Side-chain replacements in a minibinder against PhoU

The starting design was a 65-residue minibinder that laid its second and third helices, and the loop between them, against a helical face of PhoU, a phosphate transport accessory protein from Pseudomonadota.

Target: MEKSDLSHHILSRYNDDLERVRTNVLQMGGFVEEQLKQAVTALVQGDSRLGEQVARGDQKVNAMEVSIDDDCSRILATRSPAASDLRLIVAVIKTITDLERIGDEAEKIGYIGSRLAAVERPADRYREIKHLGRLVGDMVHEALDAFARLDPEGAVAIAKKDRLVDEEFEAIQRQCITFMMEDPRTIRRALDVLWVARALERIGDHAKNVCEYVVYMVHGKDIRHLSMEDVEKHLQSRSQRQQESLPPAR

Starting design: GFKEKLEKVKEKAKEENEELYEYFKLMSNALLDMPLKNEEEEDEFVEMFIEIFKYMKKEIMKPLQ

Predicted complex (target, then binder):
């Protein structure tokens, strides 16, 4: 009786520790996602105050990363996690690094957005940045959903959107170069826009990395160096074997 | 550092085409105020600068239509 109560209490604390880590990652992700949204909004709307607020927000993100990393280190040092729990902890440590980098890029976008608010706005009113920002923001949101749901098939689908981000970045680059060549007075603004577009493209890369960590967490395969076609084939093969041979779960 | 790396790209533009050189002079001046935090960001910006060079060179060298 007393041993059974103590064993249940110990197991419950371990599960609480793992769940707290997962919750804190998603809270960090939600904060970073909001920072990105506000950075793009500040630039597109010419809201210099909002841009400055986002530019100063990175210290909270860094504090969240350190706190989660410390919790992961403590669990590793004190608990001897099983293989699947170890993969979760490794994936969390990698994920918070990419989330912090998304926050750093959002800070950069906020700063440049506040700067752009002080100059003449283009006729297109940063429409292409708004579009790219929405695409990348959706990738971040969906990557975090896939992380929360442990959904590797969804994660692969989201990671494939990185090609759309790359294509849109290249289009923005061409447009900016055309503007610079047509009117050299636009060079400073065009360089700022290019730097923002590059920051957004990097955020897309980080969202893709998070998706790759979801696949690692569920299947134990590091896919960062594989093509998405190869990853899809791998996932299809595992699903077929699992359907054919896996007994029913309790 | 950064100014030296930019100067190399500008010198390359001067060797290739006078119009390209004029664009890169203007871009170099505009970049003096760019808030680059560290060497990694400086290197990244130089890479972007080189990509701009490639695109501009291609556009300048095209026959007019």
């Amino acid at each position: 009786m007393e041993k059974s109560d103590l064993s249940h209490h110990i197991l419950s604390r371990y599960n609480d520790d793992l769940e707290r880590v997962r919750t804190n990652v998603l809270q960090m992700g939600g904060f970073v996602e909001e920072q990105l949204k506000q950075a793009v909004t500040a630039l597109v709307q010419g809201d210099s105050r909002l841009g400055e607020q986002v530019a100063r927000g990175d210290q909270k993100v860094n504090a969240m990363e350190v706190s989660i990393d410390d919790d992961c280190s403590r669990i590793l040092a004190t608990r001897s996690p099983a293989a699947s729990d170890l993969r979760l902890i490794v994936a969390v440590i990698k994920t918070i690094t990419d989330l912090e980098r998304i926050g750093d890029e959002a800070e950069k976008i906020g700063y440049i957005g506040s700067r752009l608010a002080a100059v003449e706005r283009p006729a297109d009113r940063y429409r292409e940045i708004k579009h790219l920002g929405r695409l990348v923001g959706d990738m971040v949101h969906e990557a975090l959903d896939a992380f929360a749901r442990l959904d590797p098939e969804g994660a692969v689908a989201i990671a494939k959107k990185d090609r759309l981000v790359d294509e849109e970045f290249e289009a923005i680059q061409r447009q900016c170069i055309t503007f610079m060549m047509e009117d050299p007075r636009t060079i400073r603004r065009a360089l700022d826009v290019l730097w923002v577009a590059r920051a957004l493209e990097r955020i897309g890369d980080h969202a893709k990395n998070v998706c790759e960590y979801v696949v690692y967490m569920v299947h134990g395969k590091d896919i960062r160096h594989l093509s998405m076609e190869d990853v899809e084939k791998h996932l299809q093969s595992r699903s077929q074997r699992q359907q054919e041979s896996l007994p029913p779960a309790r | 550092g950064f100014k030296e790396k930019l100067e190399k790209v500008k010198e390359k533009a001067k060797e290739e085409n006078e119009e390209l050189y004029e664009y890169f002079k203007l871009m170099s001046n505009a970049l003096l105020d760019m808030p680059l935090k560290n060497e990694e960001e400086e290197d990244e910006f130089v890479e972007m600068f080189i990509e701009i060079f490639k695109y501009m060179k291609k556009e300048i060298m095209k026959p007019l239509q």

The binder covered a nonpolar strip formed by the target's Ile177, Met180, Met181, Ile187, Leu191, Leu194 and Trp195, and made salt bridges around its edge. All structures and outcomes here were computed, not measured, so real binding may differ. Each trial made one replacement in the baseline, the best design up to that point.

Trial 1. Ile52→Leu changed a third-helix residue that rested on the target's Ile177, Met180 and Leu194. Predicted affinity was about the same, and the baseline stood. Leucine kept Ile177 and Leu194 but lost Met180, while contacts elsewhere came and went, perhaps balancing out.

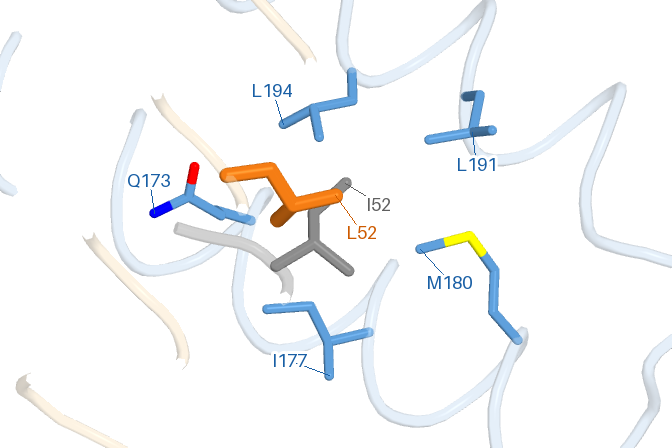
Ile52→Leu, with the old side chain in gray, the new one in orange and target residues, including Ile177, Met180 and Leu194, in blue. Dashes in these pictures mark polar contacts in a single prediction; the text goes by what most predictions agree on, which may be fewer bonds.

Trial 2. Met34→Tyr altered a loop residue that only grazed the target's Arg115, Leu191, Asp192 and Trp195. The design ranked level with the baseline, so methionine stayed. Tyrosine lay against Arg115 and Trp195 and hydrogen-bonded to Asp192, but these added contacts brought no evident benefit.

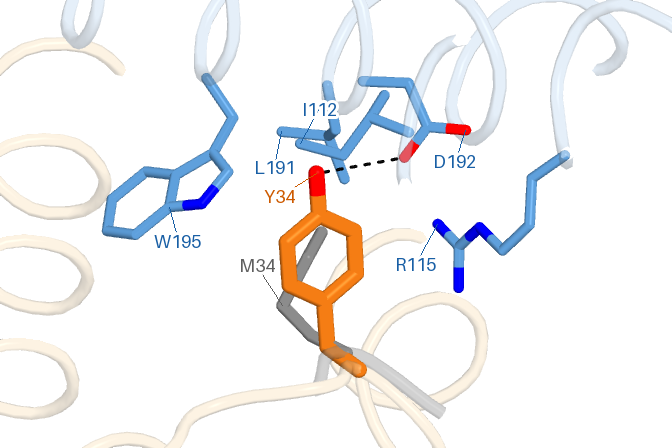
Met34→Tyr beside the target's Arg115, Asp192 and Trp195.

Trial 3. Phe45→Arg replaced a third-helix ring that leaned on the target's Trp195. Predicted affinity fell sharply, and the binder could not be placed reliably. A positive charge was probably unwelcome beside the nonpolar strip.

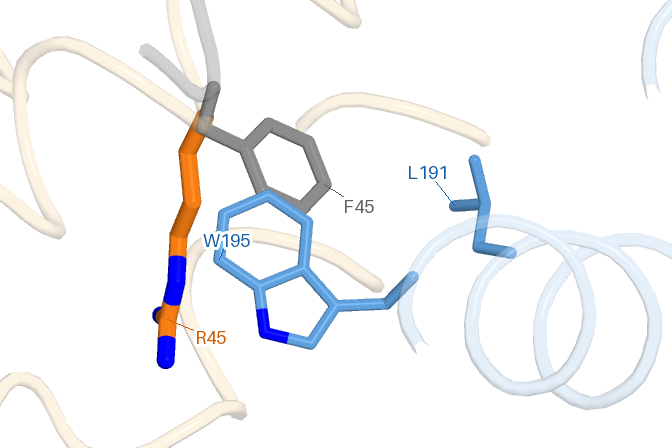
Phe45→Arg with the target's Leu191 and Trp195.

Trial 4. Glu44→Ile changed a third-helix residue that touched the target's Trp195 and formed salt bridges with Arg198 and Arg202. This was a far poorer predicted binder, with no dependable bound arrangement. Isoleucine cannot pair with arginines, which suggested that the acidic group mattered.

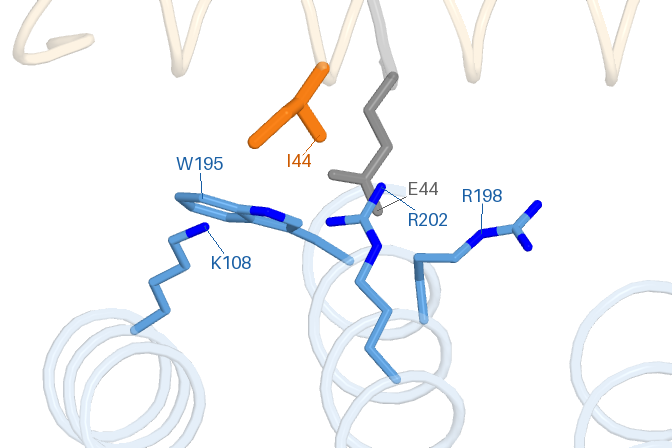
Glu44→Ile among the target's Lys108, Trp195, Arg198 and Arg202.

Trial 5. Tyr23→His exchanged a second-helix ring that lay on the target's Met181 and hydrogen-bonded to its backbone. The design ranked worse. Histidine bonded to the backbones of the target's Met180 and Met181 and touched Met181 and Pro184, so the contacts did not explain the decline.

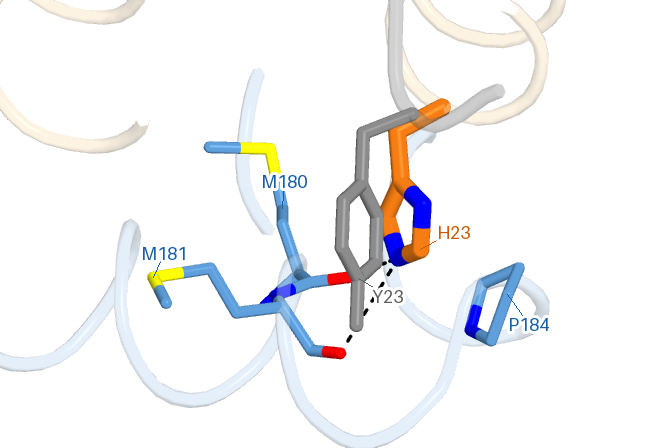
Tyr23→His near the target's Met180, Met181 and Pro184.

Trial 6. Phe24→Met altered a second-helix residue with no consistent target contact. Predicted affinity rose, and this became the baseline. Methionine made no lasting contact either, and the binder's Ala30 stopped resting on the target's Arg188. The interface offered no explanation, though packing within the binder may have changed.

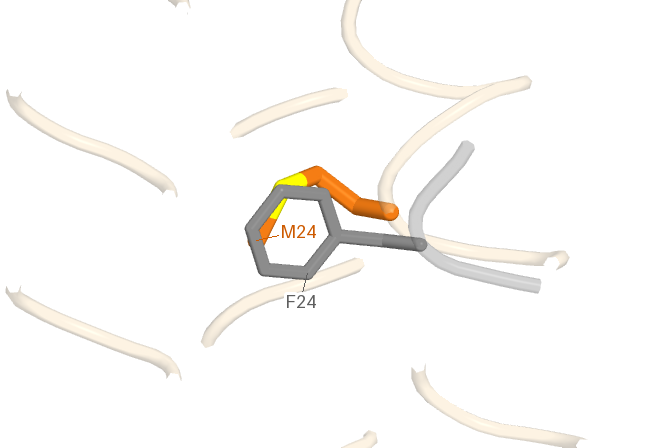
Phe24→Met, with no target residue near enough to be drawn.

Trial 7. Met34→Ser returned to the loop, where methionine now sat against the target's Trp195. The variant was expected to be a weaker binder and was dropped. Serine hydrogen-bonded to the target's Arg188, and binder Glu47 paired with target Arg202, but binder positions 34 and 36 both lost Trp195. Since tyrosine had been tolerated, the loop probably needed enough bulk to cover that ring.

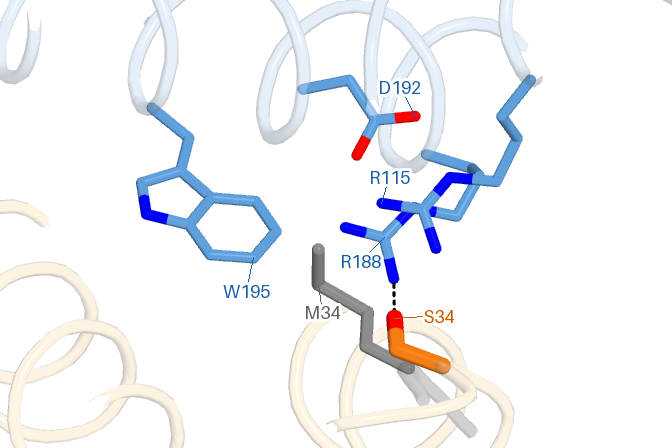
Met34→Ser with the target's Arg115, Arg188, Asp192 and Trp195.

Trial 8. Tyr55→Met replaced a third-helix ring lying against the target's Arg174 and Ile177. Predicted affinity hardly moved, and tyrosine was retained. Methionine kept both partners and added Gln173, while the binder's Met56 and Glu59 reached the target's Met180 and Met181, respectively. An aromatic ring seemed optional here.

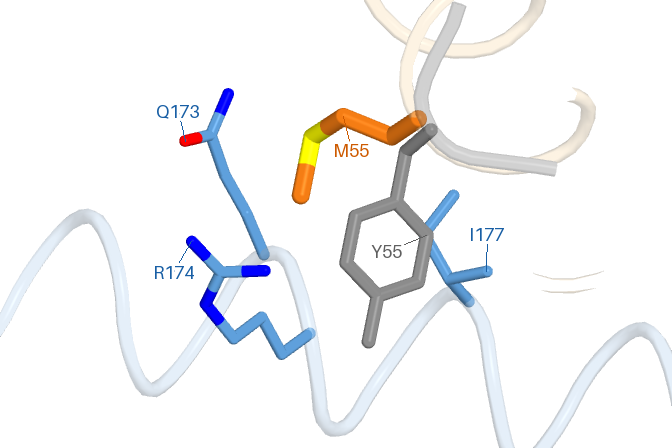
Tyr55→Met beside the target's Gln173, Arg174 and Ile177.

Trial 9. Met48→Gln changed a residue midway along the third helix that nestled against the target's Leu194 and Trp195. The design ranked far worse, and its position on the target became uncertain. Glutamine is close to methionine in size, so the likely cost was burying a polar amide against nonpolar side chains.

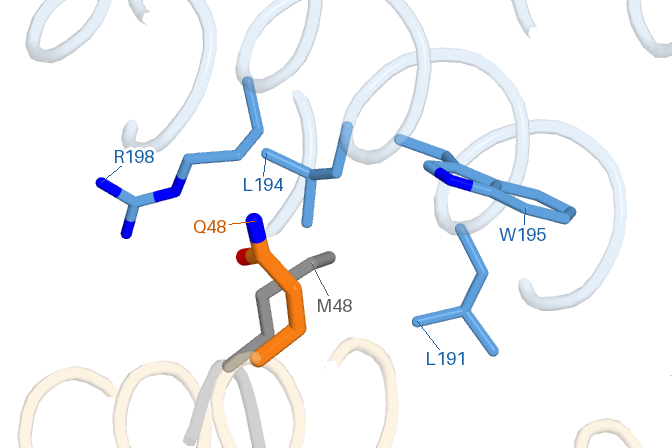
Met48→Gln with the target's Leu191, Leu194, Trp195 and Arg198.

Trial 10. Met48→Trp replaced that same methionine on the target's Leu194 and Trp195. Predicted affinity decreased. The new ring kept Leu194 but traded Trp195 for the target's Leu191. Being largely nonpolar, it apparently suited the site better than glutamine, yet fitted less well than flexible methionine.

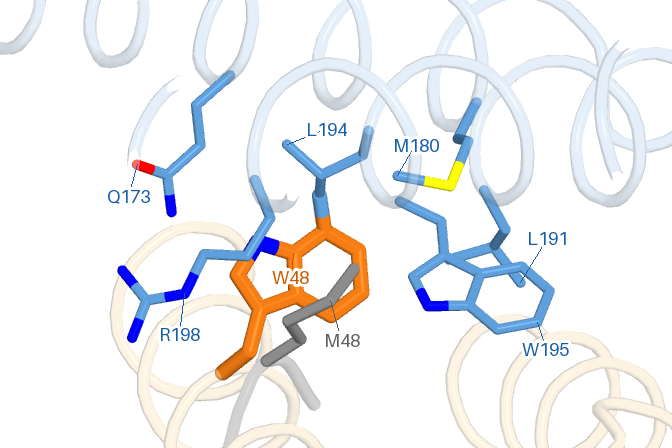
Met48→Trp amid target residues including Leu191, Leu194 and Trp195.

Trial 11. Glu41→Pro altered a residue early in the third helix that touched the target's Trp195. The result was a poorer predicted binder. Proline made no persistent contact, binder Leu36 lost Trp195, and binder Met27 lost the target's Ile187. Proline's constrained backbone may have shifted the helix and adjoining loop.

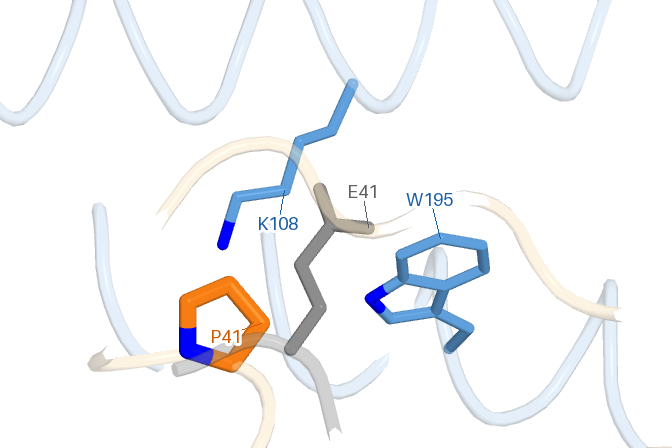
Glu41→Pro near the target's Lys108 and Trp195.

Trial 12. Met27→Ile changed a second-helix residue then touching the target's Met180 and Ile187. Predicted affinity increased, and the replacement joined Met24 in the baseline. Isoleucine kept both partners and reached the target's Leu191. The binder's Ala30 and Asp33 also settled against target Arg188, and its Met56 against Met180, suggesting closer seating in this background.

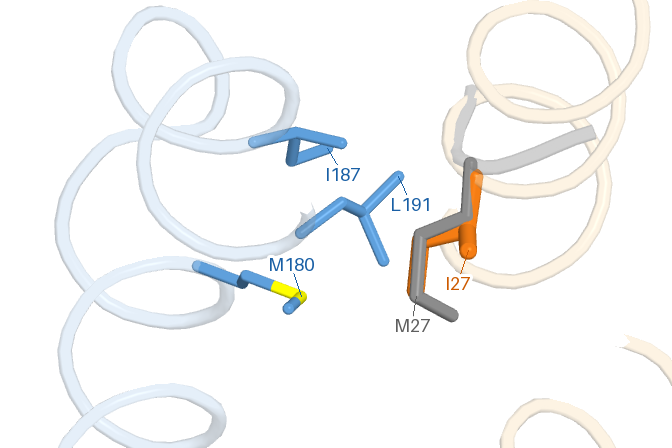
Met27→Ile with the target's Met180, Ile187 and Leu191.

Trial 13. Phe45→Ala revisited the ring resting on the target's Trp195. The design ranked better and became the baseline. Alanine still touched Trp195, and the binder's Glu44 gained contact with it. A small nonpolar side chain may have let the helix approach more comfortably, which long, charged arginine would not have allowed.

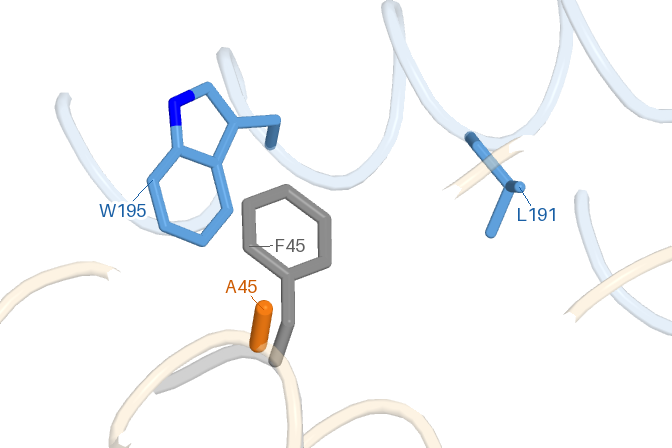
Phe45→Ala beside the target's Leu191 and Trp195.

Trial 14. Ile60→Leu changed a residue late in the third helix that met the target's Met181. Predicted affinity was essentially unchanged, and isoleucine stayed. Leucine made the same contact, so the position of the branch seemed unimportant.

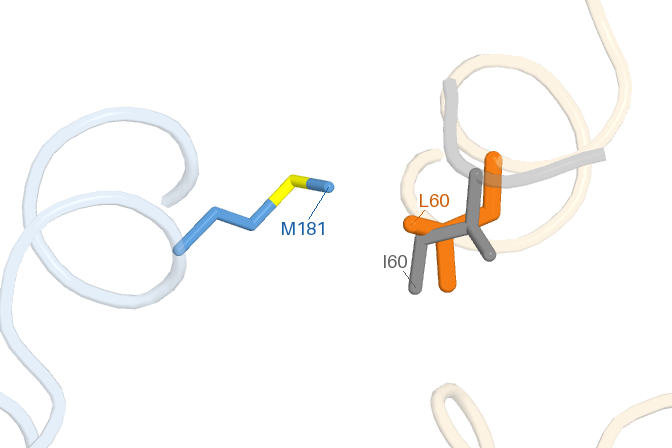
Ile60→Leu next to the target's Met181.

Trial 15. Ile27→Met restored the starting residue where isoleucine touched the target's Met180, Ile187 and Leu191. The design ranked about the same, so the baseline kept isoleucine. Methionine held the same partners, while the binder's Met48 touched target Arg198 and its Glu51 formed a salt bridge there. Isoleucine's earlier advantage apparently depended on context, since methionine also reached Leu191 in this Ala45 background.

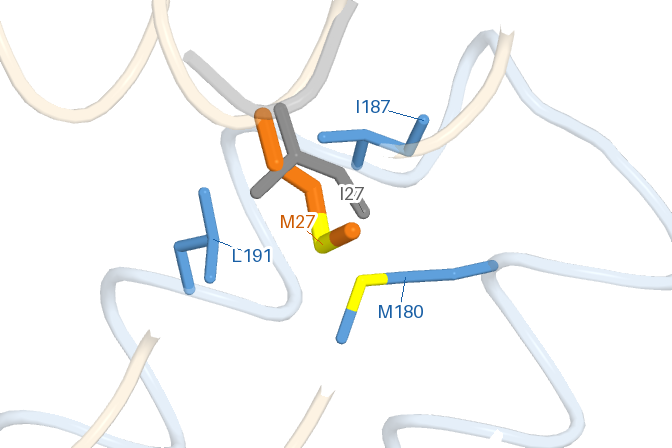
Ile27→Met among the target's Met180, Ile187 and Leu191.

Trial 16. Ile52→Val shortened a side chain now lying on the target's Ile177 and Leu194. Predicted affinity held roughly steady, and the baseline remained. Valine kept only Ile177. Together with the leucine result, this suggested tolerance for several branched nonpolar shapes.

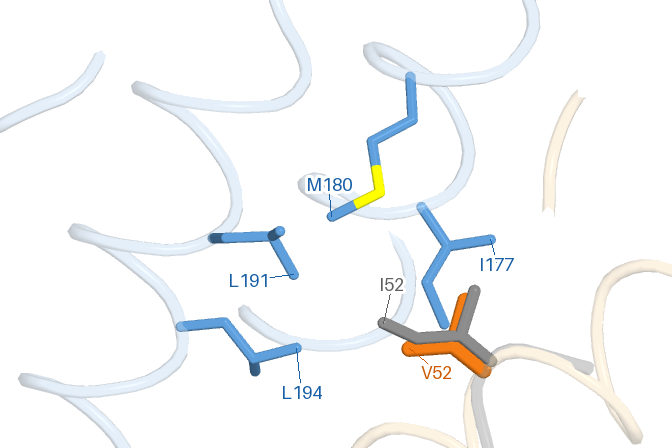
Ile52→Val with the target's Ile177, Met180, Leu191 and Leu194.

The best design overall came from trial 13 and carried Phe24→Met + Met27→Ile + Phe45→Ala. It ranked far better than the start, and its interface was predicted with confidence.

Final design: GFKEKLEKVKEKAKEENEELYEYMKLISNALLDMPLKNEEEEDEAVEMFIEIFKYMKKEIMKPLQ

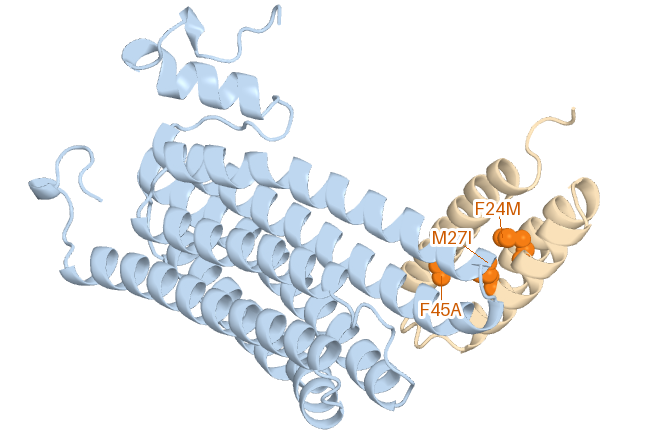
The final complex, with the target in pale blue, the binder in pale orange and side chains that differ from the start as orange spheres.

Against this face of PhoU, the predictions favored nonpolar coverage around the target's Leu194 and Trp195. On the binder, that meant flexible methionine at 48, small alanine at 45 and a sizeable residue at 34, with Leu36 and Glu41 alongside. Along the rest of the strip, they preferred tyrosine to histidine at binder position 23, but accepted isoleucine or, depending on context, methionine at 27, branched nonpolar residues at 52 and 60, and tyrosine or methionine at 55. Away from direct contact, methionine was preferred to phenylalanine at 24.

At the charged edge, the predictions favored keeping the binder's acidic Glu44, which paired with the target's Lys108 and Arg202 in the final model. The binder choices they argued against most were arginine at 45, glutamine at 48 and isoleucine at 44, followed by bulky tryptophan at 48, small serine at 34 and proline at 41. Extra contacts alone were a poor guide to predicted affinity.